# A nanobody against the PKD domain of polycystin-1-like protein 1

The starting design is a 118-residue nanobody that sits across the strands of a PKD domain from human polycystin-1-like protein 1. All structures and binding effects here come from computation, not measurement.

Target sequence: VANRLTSPSSALVNASVAFECWINFGTDVAYLWDFGDGTVSLGSSSSSHVYSREGEFTVEVLAFNNVSASTLRQQLFIVCEP

Starting nanobody: QVQLVESGGGLVQPGGSLRLSCAASGFSIADDSMIWVRQAPGKGPEWIAYISFNGGILRDDSTKGRFTISRDNAKNTLYLQMTSLKPEDTALYYCARITNEPITFKYRGPGTQVTVSS

Predicted complex (target, then binder):
Amino acid sequence: VANRLTSPSSALVNASVAFECWINFGTDVAYLWDFGDGTVSLGSSSSSHVYSREGEFTVEVLAFNNVSASTLRQQLFIVCEP
Amino acid sequence: QVQLVESGGGLVQPGGSLRLSCAASGFSIADDSMIWVRQAPGKGPEWIAYISFNGGILRDDSTKGRFTISRDNAKNTLYLQMTSLKPEDTALYYCARITNEPITFKYRGPGTQVTVSS
Repeated sequence: VANRLTSPSSALVNASVAFECWINFGTDVAYLWDFGDGTVSLGSSSSSHVYSREGEFTVEVLAFNNVSASTLRQQLFIVCEP
Repeated sequence: QVQLVESGGGLVQPGGSLRLSCAASGFSIADDSMIWVRQAPGKGPEWIAYISFNGGILRDDSTKGRFTISRDNAKNTLYLQMTSLKPEDTALYYCARITNEPITFKYRGPGTQVTVSS
């Protein structure tokens, strides 16, 4: 069973975007989210973020505990309202 | 073959500074997230600083801003600048490449020793 990071492939500027990370290694996992726009935060396996400008962003989450670490990446496009 | 080689450790007086280096080969440091970890005798590994693939930086609050991670993509090298060193910073420091395959902190390689004592 593979680890995965899910998100929409696109979203509007100023809309809340939901992310979910699934990890197959154990318990007591911490998550560090880098949303690709300069914002980095500690969170849980689920996180949300608002992008204030259009563009292509690569979201990366670092999942780790005392024993192991892994990262996952997902790209998404942020577009302006018509 | 992927290789990471840490250097720059040594014996230093309290209040001193050191810059640790982690020279990477076999992959481009610009393409991966990197982490510095330390392990003191009798303790488990302790996460120190993380630089994401995007360049985002997160540091453990326990160092209170004394340690700064950076990288030089042209030299394919990761750095940890340590200032205001204290005896409790004494540990083996090692870097790690973080990918989607889990790595095990318990079995990391040799690292570079930092010893802070008067």

Numbering is sequential along each chain, not by an antibody scheme. The binder's CDR1 reaches target E60 and R73, while CDR2 gathers around target D34 and covers L32, L42 and L62. CDR3 pairs backbone to backbone with the target strand running from V67 to T71.

## The charged patch and its surroundings

Which direction does affinity move with D32Q/F53E/I98S/P102S? Binder D32 forms a salt bridge with target R73, and F53 lies against target T58, E60 and R73. Binder I98 covers target L62 and A69 through T71, while P102 meets target F25.

Downward, by prediction, with no reliable pose. Lost hydrophobic packing and a new acid near target E60 are plausible causes.

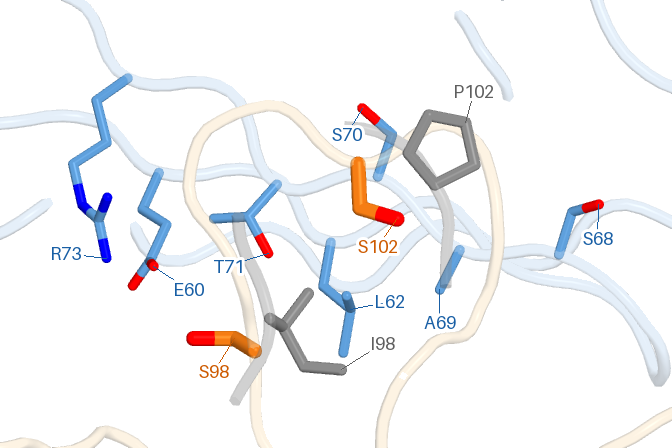
I98S/P102S near target L62, A69, S70 and T71, with old side chains gray, new ones orange and target residues blue. In every panel, a dashed line is a polar contact in that particular model; only those that persist from model to model count as bonds in the text.

What is the predicted consequence of S33N/F53D/N54K for target engagement? Binder S33 hydrogen-bonds to target E60, which binder F53 also touches. Binder N54 bonds to target D34 and the backbone of T58.

Probably weaker engagement, and the model cannot place the binder securely. Lysine might seem suited to target D34, but it may be unable to reproduce the amide's hydrogen bonds.

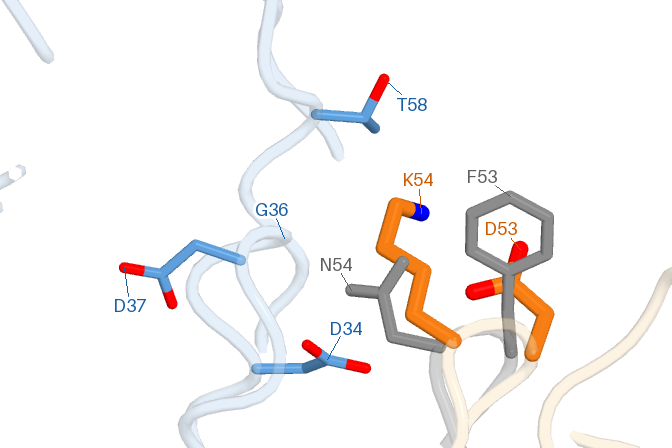
N54K/F53D near target D34, G36, D37 and T58, with the old binder laid onto the new pose.

Does N54K/G56H/N100Q improve, impair or maintain binding? Binder N54 and the backbone of G56 both bond to target D34, and N100 makes a backbone hydrogen bond with target S70.

It is expected to impair binding, and no dependable pose emerges. Larger side chains at binder positions 54 and 56 may crowd the turn around target D34.

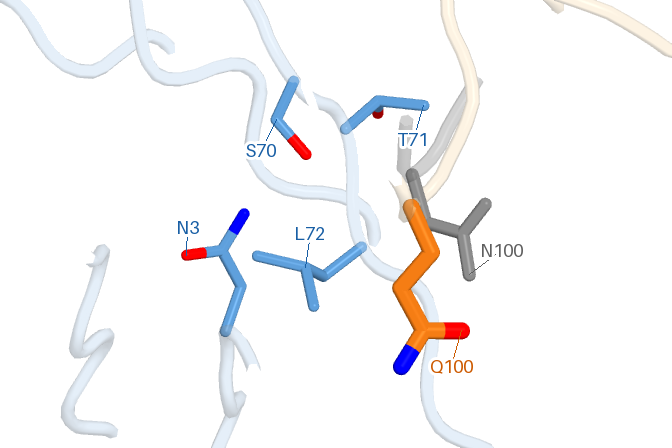
N100Q with target N3, S70, T71 and L72.

Tighter or looser binding after D31W/S52Y/F53Y/N54K? Binder D31 has a backbone hydrogen bond with target R73, F53 rests on target T58, E60 and R73, and binder S52 and N54 hold target D34.

Looser, as modelled, with an uncertain pose. Tyrosine may not fit where the small serine sits, although any of these substitutions could contribute.

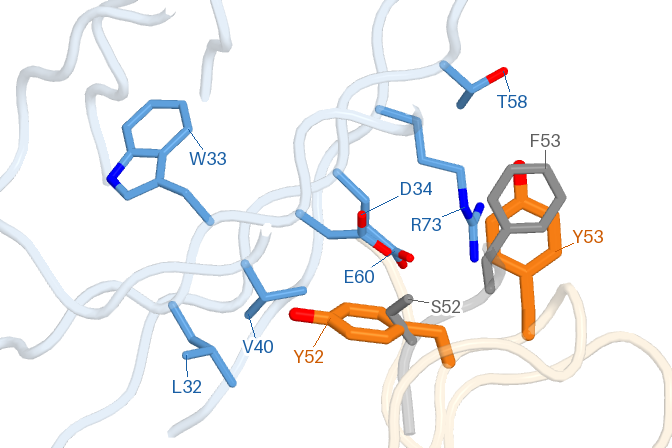
F53Y/S52Y with target L32, D34, T58, E60 and R73.

Does N54K/G55Y/K106M weaken or strengthen binding? Binder N54 bonds to target D34 and T58, whereas G55 only grazes target D34 and K106 only grazes target V67.

It weakens predicted binding and leaves the pose unresolved. N54K recurs in these weaker designs, making it a suspect, but it is never tried alone. The starting nanobody remains the best design so far.

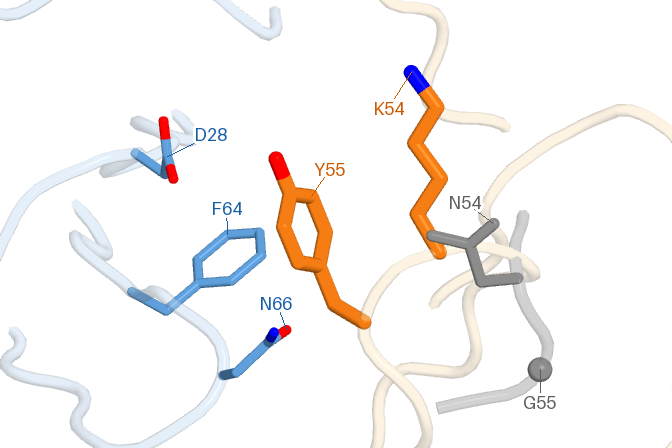
N54K/G55Y near target D28, F64 and N66, with the old binder laid onto the new pose.

## The CDR2 turn and the hydrophobic face

Should we expect N54Q/P102I to boost binding? Binder N54 links target D34 to the backbone of T58, and binder P102 leans on target F25.

Yes, a boost is predicted, and this becomes the best design so far. Binder Q54 keeps the bond to target T58 and packs against it, although binder positions 54 and 56 lose their bonds to target D34. Binder I102 still meets target F25 and may suit that aromatic ring better, but the two substitutions cannot be separated here.

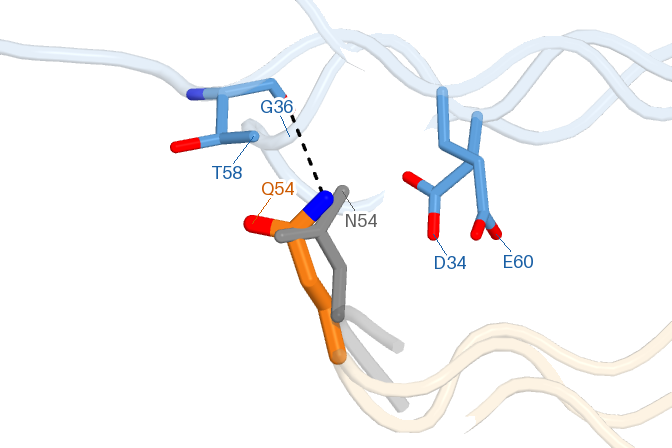
N54Q with target D34, G36, T58 and E60.

Which way does affinity move with Q54N/L58Y/I98L? Binder Q54 holds target T58, L58 covers target L32 and L42, and binder I98 touches target L62, S70 and T71.

Nowhere much: computed affinity stays put, and the substitutions are not kept. Binder N54 regains target D34, Y58 covers the same leucines, and L98 loses target S70. Small gains and losses may cancel.

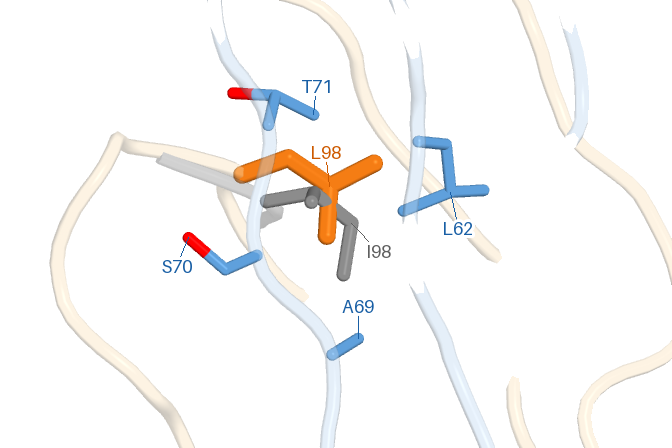
I98L with target L62, A69, S70 and T71.

What does L58Y/N100Q do to target engagement? Binder L58 lies on target L32 and L42, while binder N100 has a backbone hydrogen bond with target S70.

Probably no change, according to the prediction, so the best design so far stands. Binder Q100 keeps the bond, which needs no particular side chain. Binder Y58 loses target L42, but framework W47 picks up target L62, N65 and A69, perhaps offsetting that and other lost contacts.

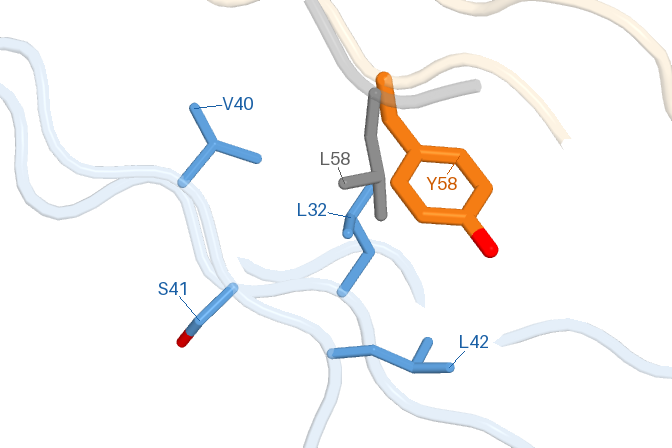
L58Y with target L32, V40, S41 and L42.

## The strand alongside CDR3

Is Q54N/L58Y/I98L/N100D likely to improve, impair or maintain binding? Binder Q54 and L58 contact target T58 and the L32/L42 pair, respectively. Binder I98 touches target L62, S70 and T71, and N100 bonds to target S70.

The model says it likely impairs binding. Binder D100 merely brushes target T71, T99 loses its bonds to the strand, and I102 leaves target F25. The other three substitutions were neutral together, which points to N100D. Its charge may be poorly accommodated here.

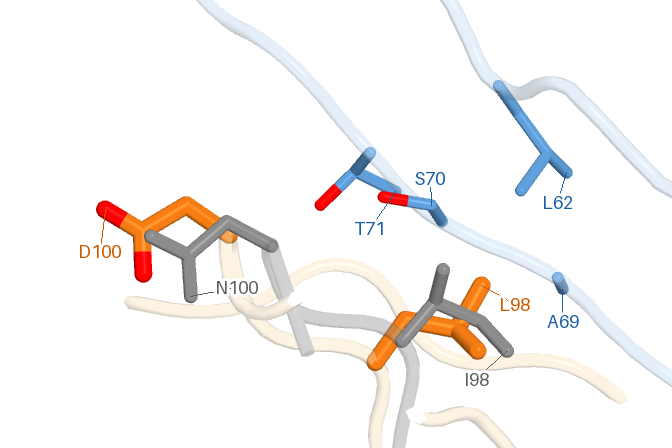
I98L/N100D with target L62, A69, S70 and T71.

Is binding tighter or looser after F53K/Q54R/L58Y/F105Y? Binder F53 spans target T58, E60 and R73, Q54 bonds to target T58, and L58 covers target L32 and L42. Binder F105 sits on target V67 and A69.

Far looser, by prediction, with no trustworthy pose. Nearby target acids apparently do not make long, positive side chains welcome in CDR2, though F105Y may share the blame.

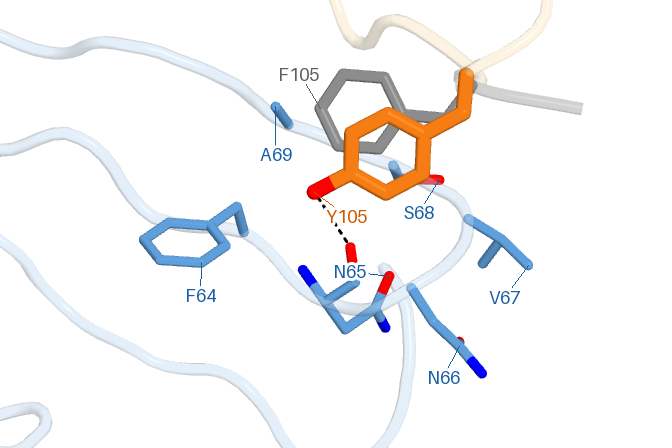
F105Y with target F64 through A69.

Does Q54N/L58Y/T104N/F105L strengthen or weaken binding? Binder Q54 holds target T58, and L58 meets target L32 and L42. Binder T104 skims target V67 and S68, while F105 rests on target V67 and A69.

Neither: predicted binding is steady, and nothing is carried forward. Binder L105 keeps the backbone pairing with target V67 and adds target S68, suggesting that an aliphatic side chain can serve here. Binder Y58 adds target V40, while N104 makes little contact.

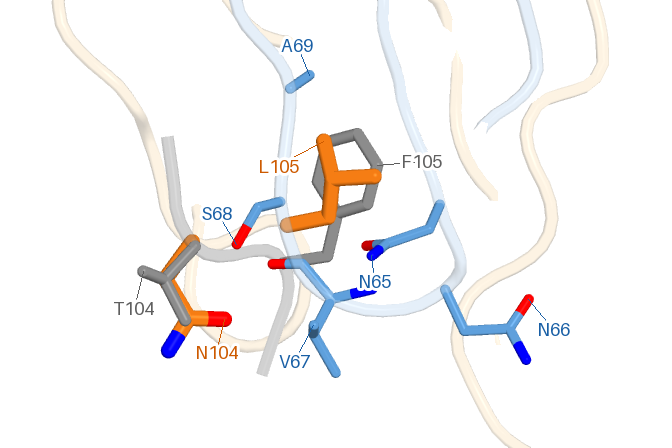
F105L/T104N with target N65 through A69.

Should we expect a boost from Q54N/L58Y/I102P/K106D? Binder Q54 bonds to target T58, L58 covers target L32 and L42, I102 meets target F25, and K106 grazes target V67.

No, a decline is predicted, with some doubt. Binder P102 still touches target F25, D106 has no lasting contact, and F105 loses its backbone pairing with target V67. Since Q54N/L58Y also appears in neutral designs, the proline or the aspartate may be responsible.

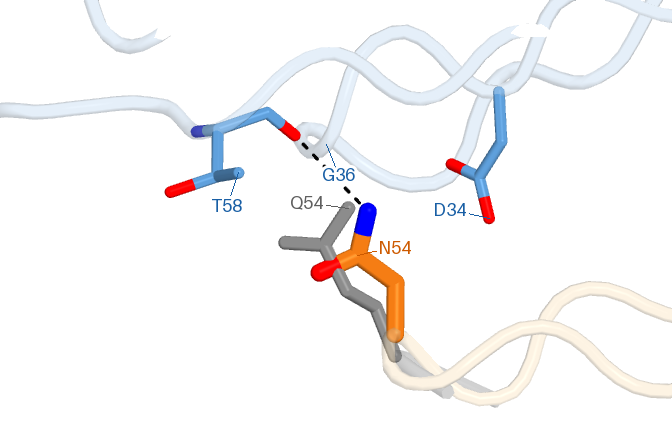
Q54N with target D34, G36 and T58.

In which direction does L58Y/I98V/N100Q/K106D move affinity? Binder L58 lies on target L32 and L42, and I98 on target L62, S70 and T71. Binder N100 bonds to target S70, and K106 hardly reaches target V67.

Upward, as computed, making this the best design so far. Binder V98 adds target A69, Q100 keeps its bond, and Q54 now packs against target D34. Binder Y58 retains only target L32, and D106 has no stable partner. L58Y/N100Q alone was neutral, so the gain probably involves I98V, K106D or both. The smaller valine may seat more snugly against the strand.

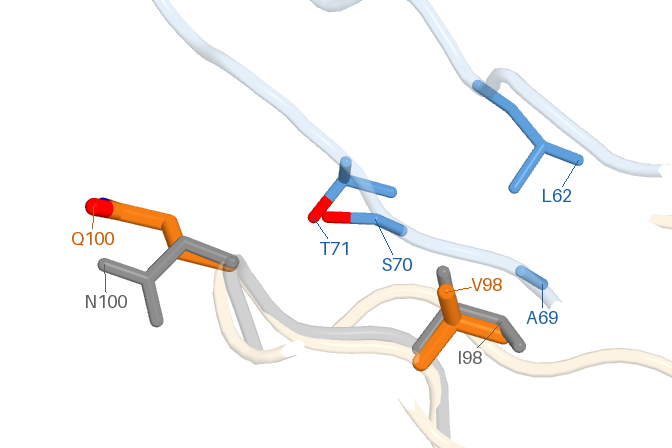
I98V/N100Q with target L62, A69, S70 and T71.

## The center and rim of the interface

What follows for target engagement from S52D/Q54H/Y58V/I102Q? Binder S52 and Q54 both hydrogen-bond to target D34, Y58 rests on target L32, and I102 on target F25.

Much weaker engagement is predicted, and the binder finds no convincing position. An aspartate beside target D34 would be expected to repel it, and the other substitutions may cost hydrogen bonds and packing.

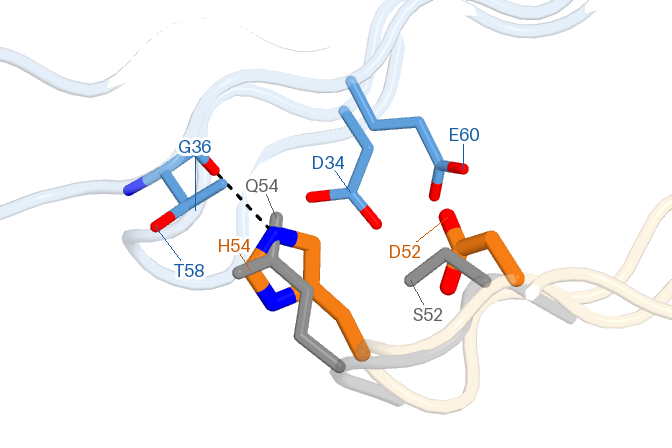
Q54H/S52D with target D34, G36, T58 and E60.

Would V98H/I102L improve, impair or maintain binding? Binder V98 nestles against target L62 and A69 through T71, and binder I102 touches target F25.

It likely impairs binding severely, and the model yields no settled pose. A bulky, polar histidine in valine's hydrophobic site seems a likelier cause than the conservative I102L, though neither is isolated.

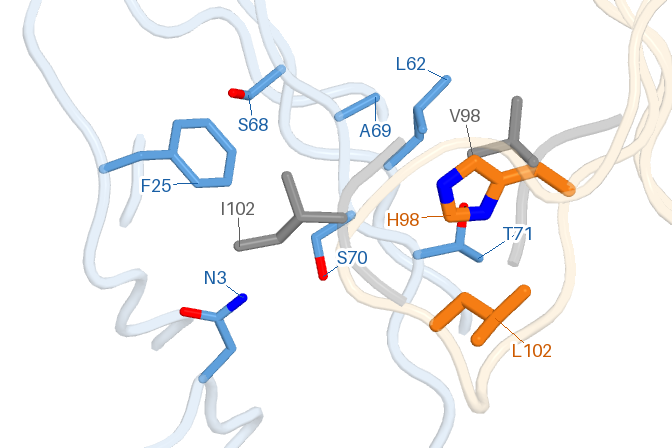
V98H/I102L with target F25, L62, A69, S70 and T71.

Tighter or looser after Y58F/Q100D? Binder Y58 contacts target L32, and Q100 has a backbone hydrogen bond with target S70.

Looser, in the prediction. Binder F58 adds target V40 and L42, and D100 adds backbone pairing with target T71, while binder D31, V98 and F105 lose contacts with target R73, A69 and N66, respectively. These mixed changes do not clearly explain the result, but aspartate at binder position 100 again accompanies a decline.

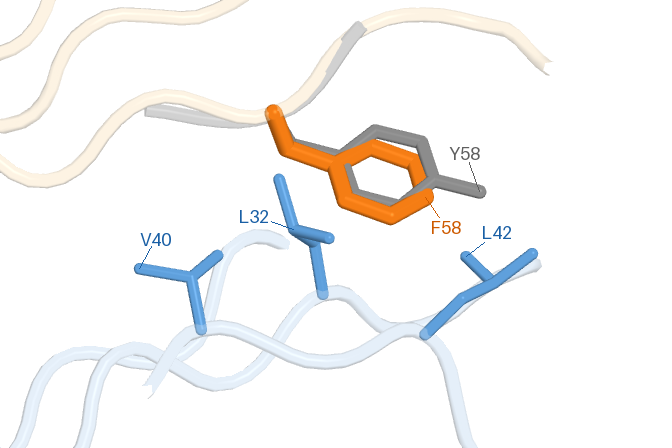
Y58F with target L32, V40 and L42.

Does D32S/I103M/T104N weaken or strengthen binding? Binder D32 by now only brushes target R73, I103 pairs with the backbone of target A69, and T104 skims target V67.

It strengthens predicted binding, and all three substitutions are kept. Binder N104 hydrogen-bonds to target S68, which binder F105 now also touches, and M103 preserves the backbone pairing. Binder S32 has no consistent contact, and D31 loses its bond to target R73. A better grip on the strand may explain the gain, although T104N made no such bond in an earlier, neutral trial.

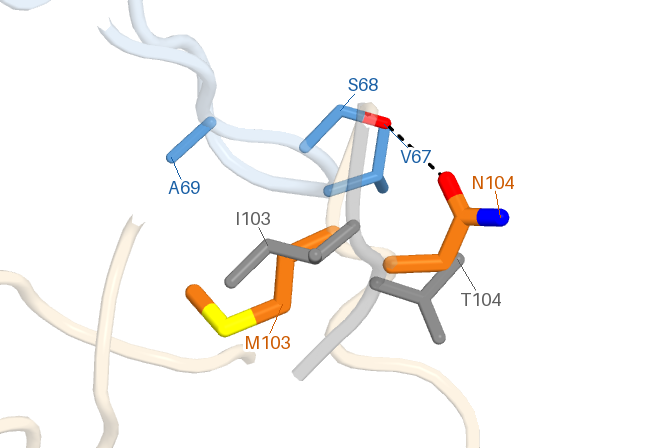
I103M/T104N with target V67, S68 and A69.

## What this target wants from a binder

The best design overall carries D32S/N54Q/L58Y/I98V/N100Q/P102I/I103M/T104N/K106D. It is predicted to bind far better than the start, with moderate confidence in the modelled interface.

Final nanobody: QVQLVESGGGLVQPGGSLRLSCAASGFSIADSSMIWVRQAPGKGPEWIAYISFQGGIYRDDSTKGRFTISRDNAKNTLYLQMTSLKPEDTALYYCARVTQEIMNFDYRGPGTQVTVSS

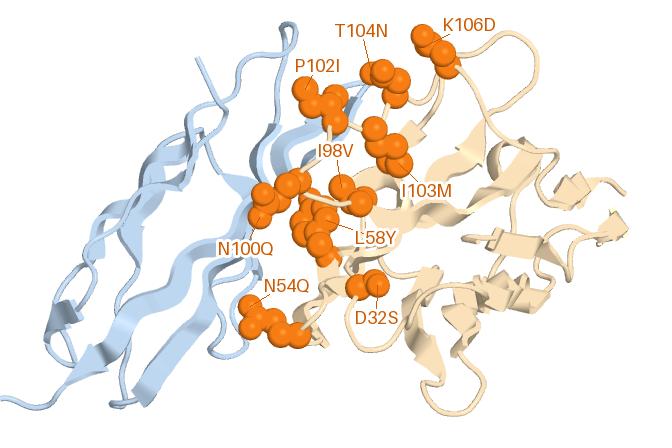
The whole final complex, with the target pale blue, the binder pale orange and side chains that differ from the start as orange spheres.

The predictions favor a CDR3 that pairs with the target strand, joining binder positions 99, 103 and 105 to the backbones of target T71, A69 and V67. Hydrophobic side chains support this pairing: compact valine at 98 against target L62 and A69, isoleucine at 102 against target F25, and phenylalanine or leucine at 105. Neutral amides suit binder positions 100 and 104.

Around the target's acids, the predictions favor neutral hydrogen-bonding groups: binder S52 and glutamine or asparagine at 54 for target D34, and binder S33 and Y50 for target E60. Binder F53 covers target T58, E60 and R73, leucine or tyrosine at 58 covers target L32, and framework W47 meets target L62 and F64. The starting salt bridge to target R73 appears dispensable.

The predictions disfavor aspartate at binder position 100, charged residues at 52 through 54, added aromatic bulk in the CDR2 turn, and polar residues at 98. Most of these lessons come from grouped substitutions, so the part played by each position remains an inference.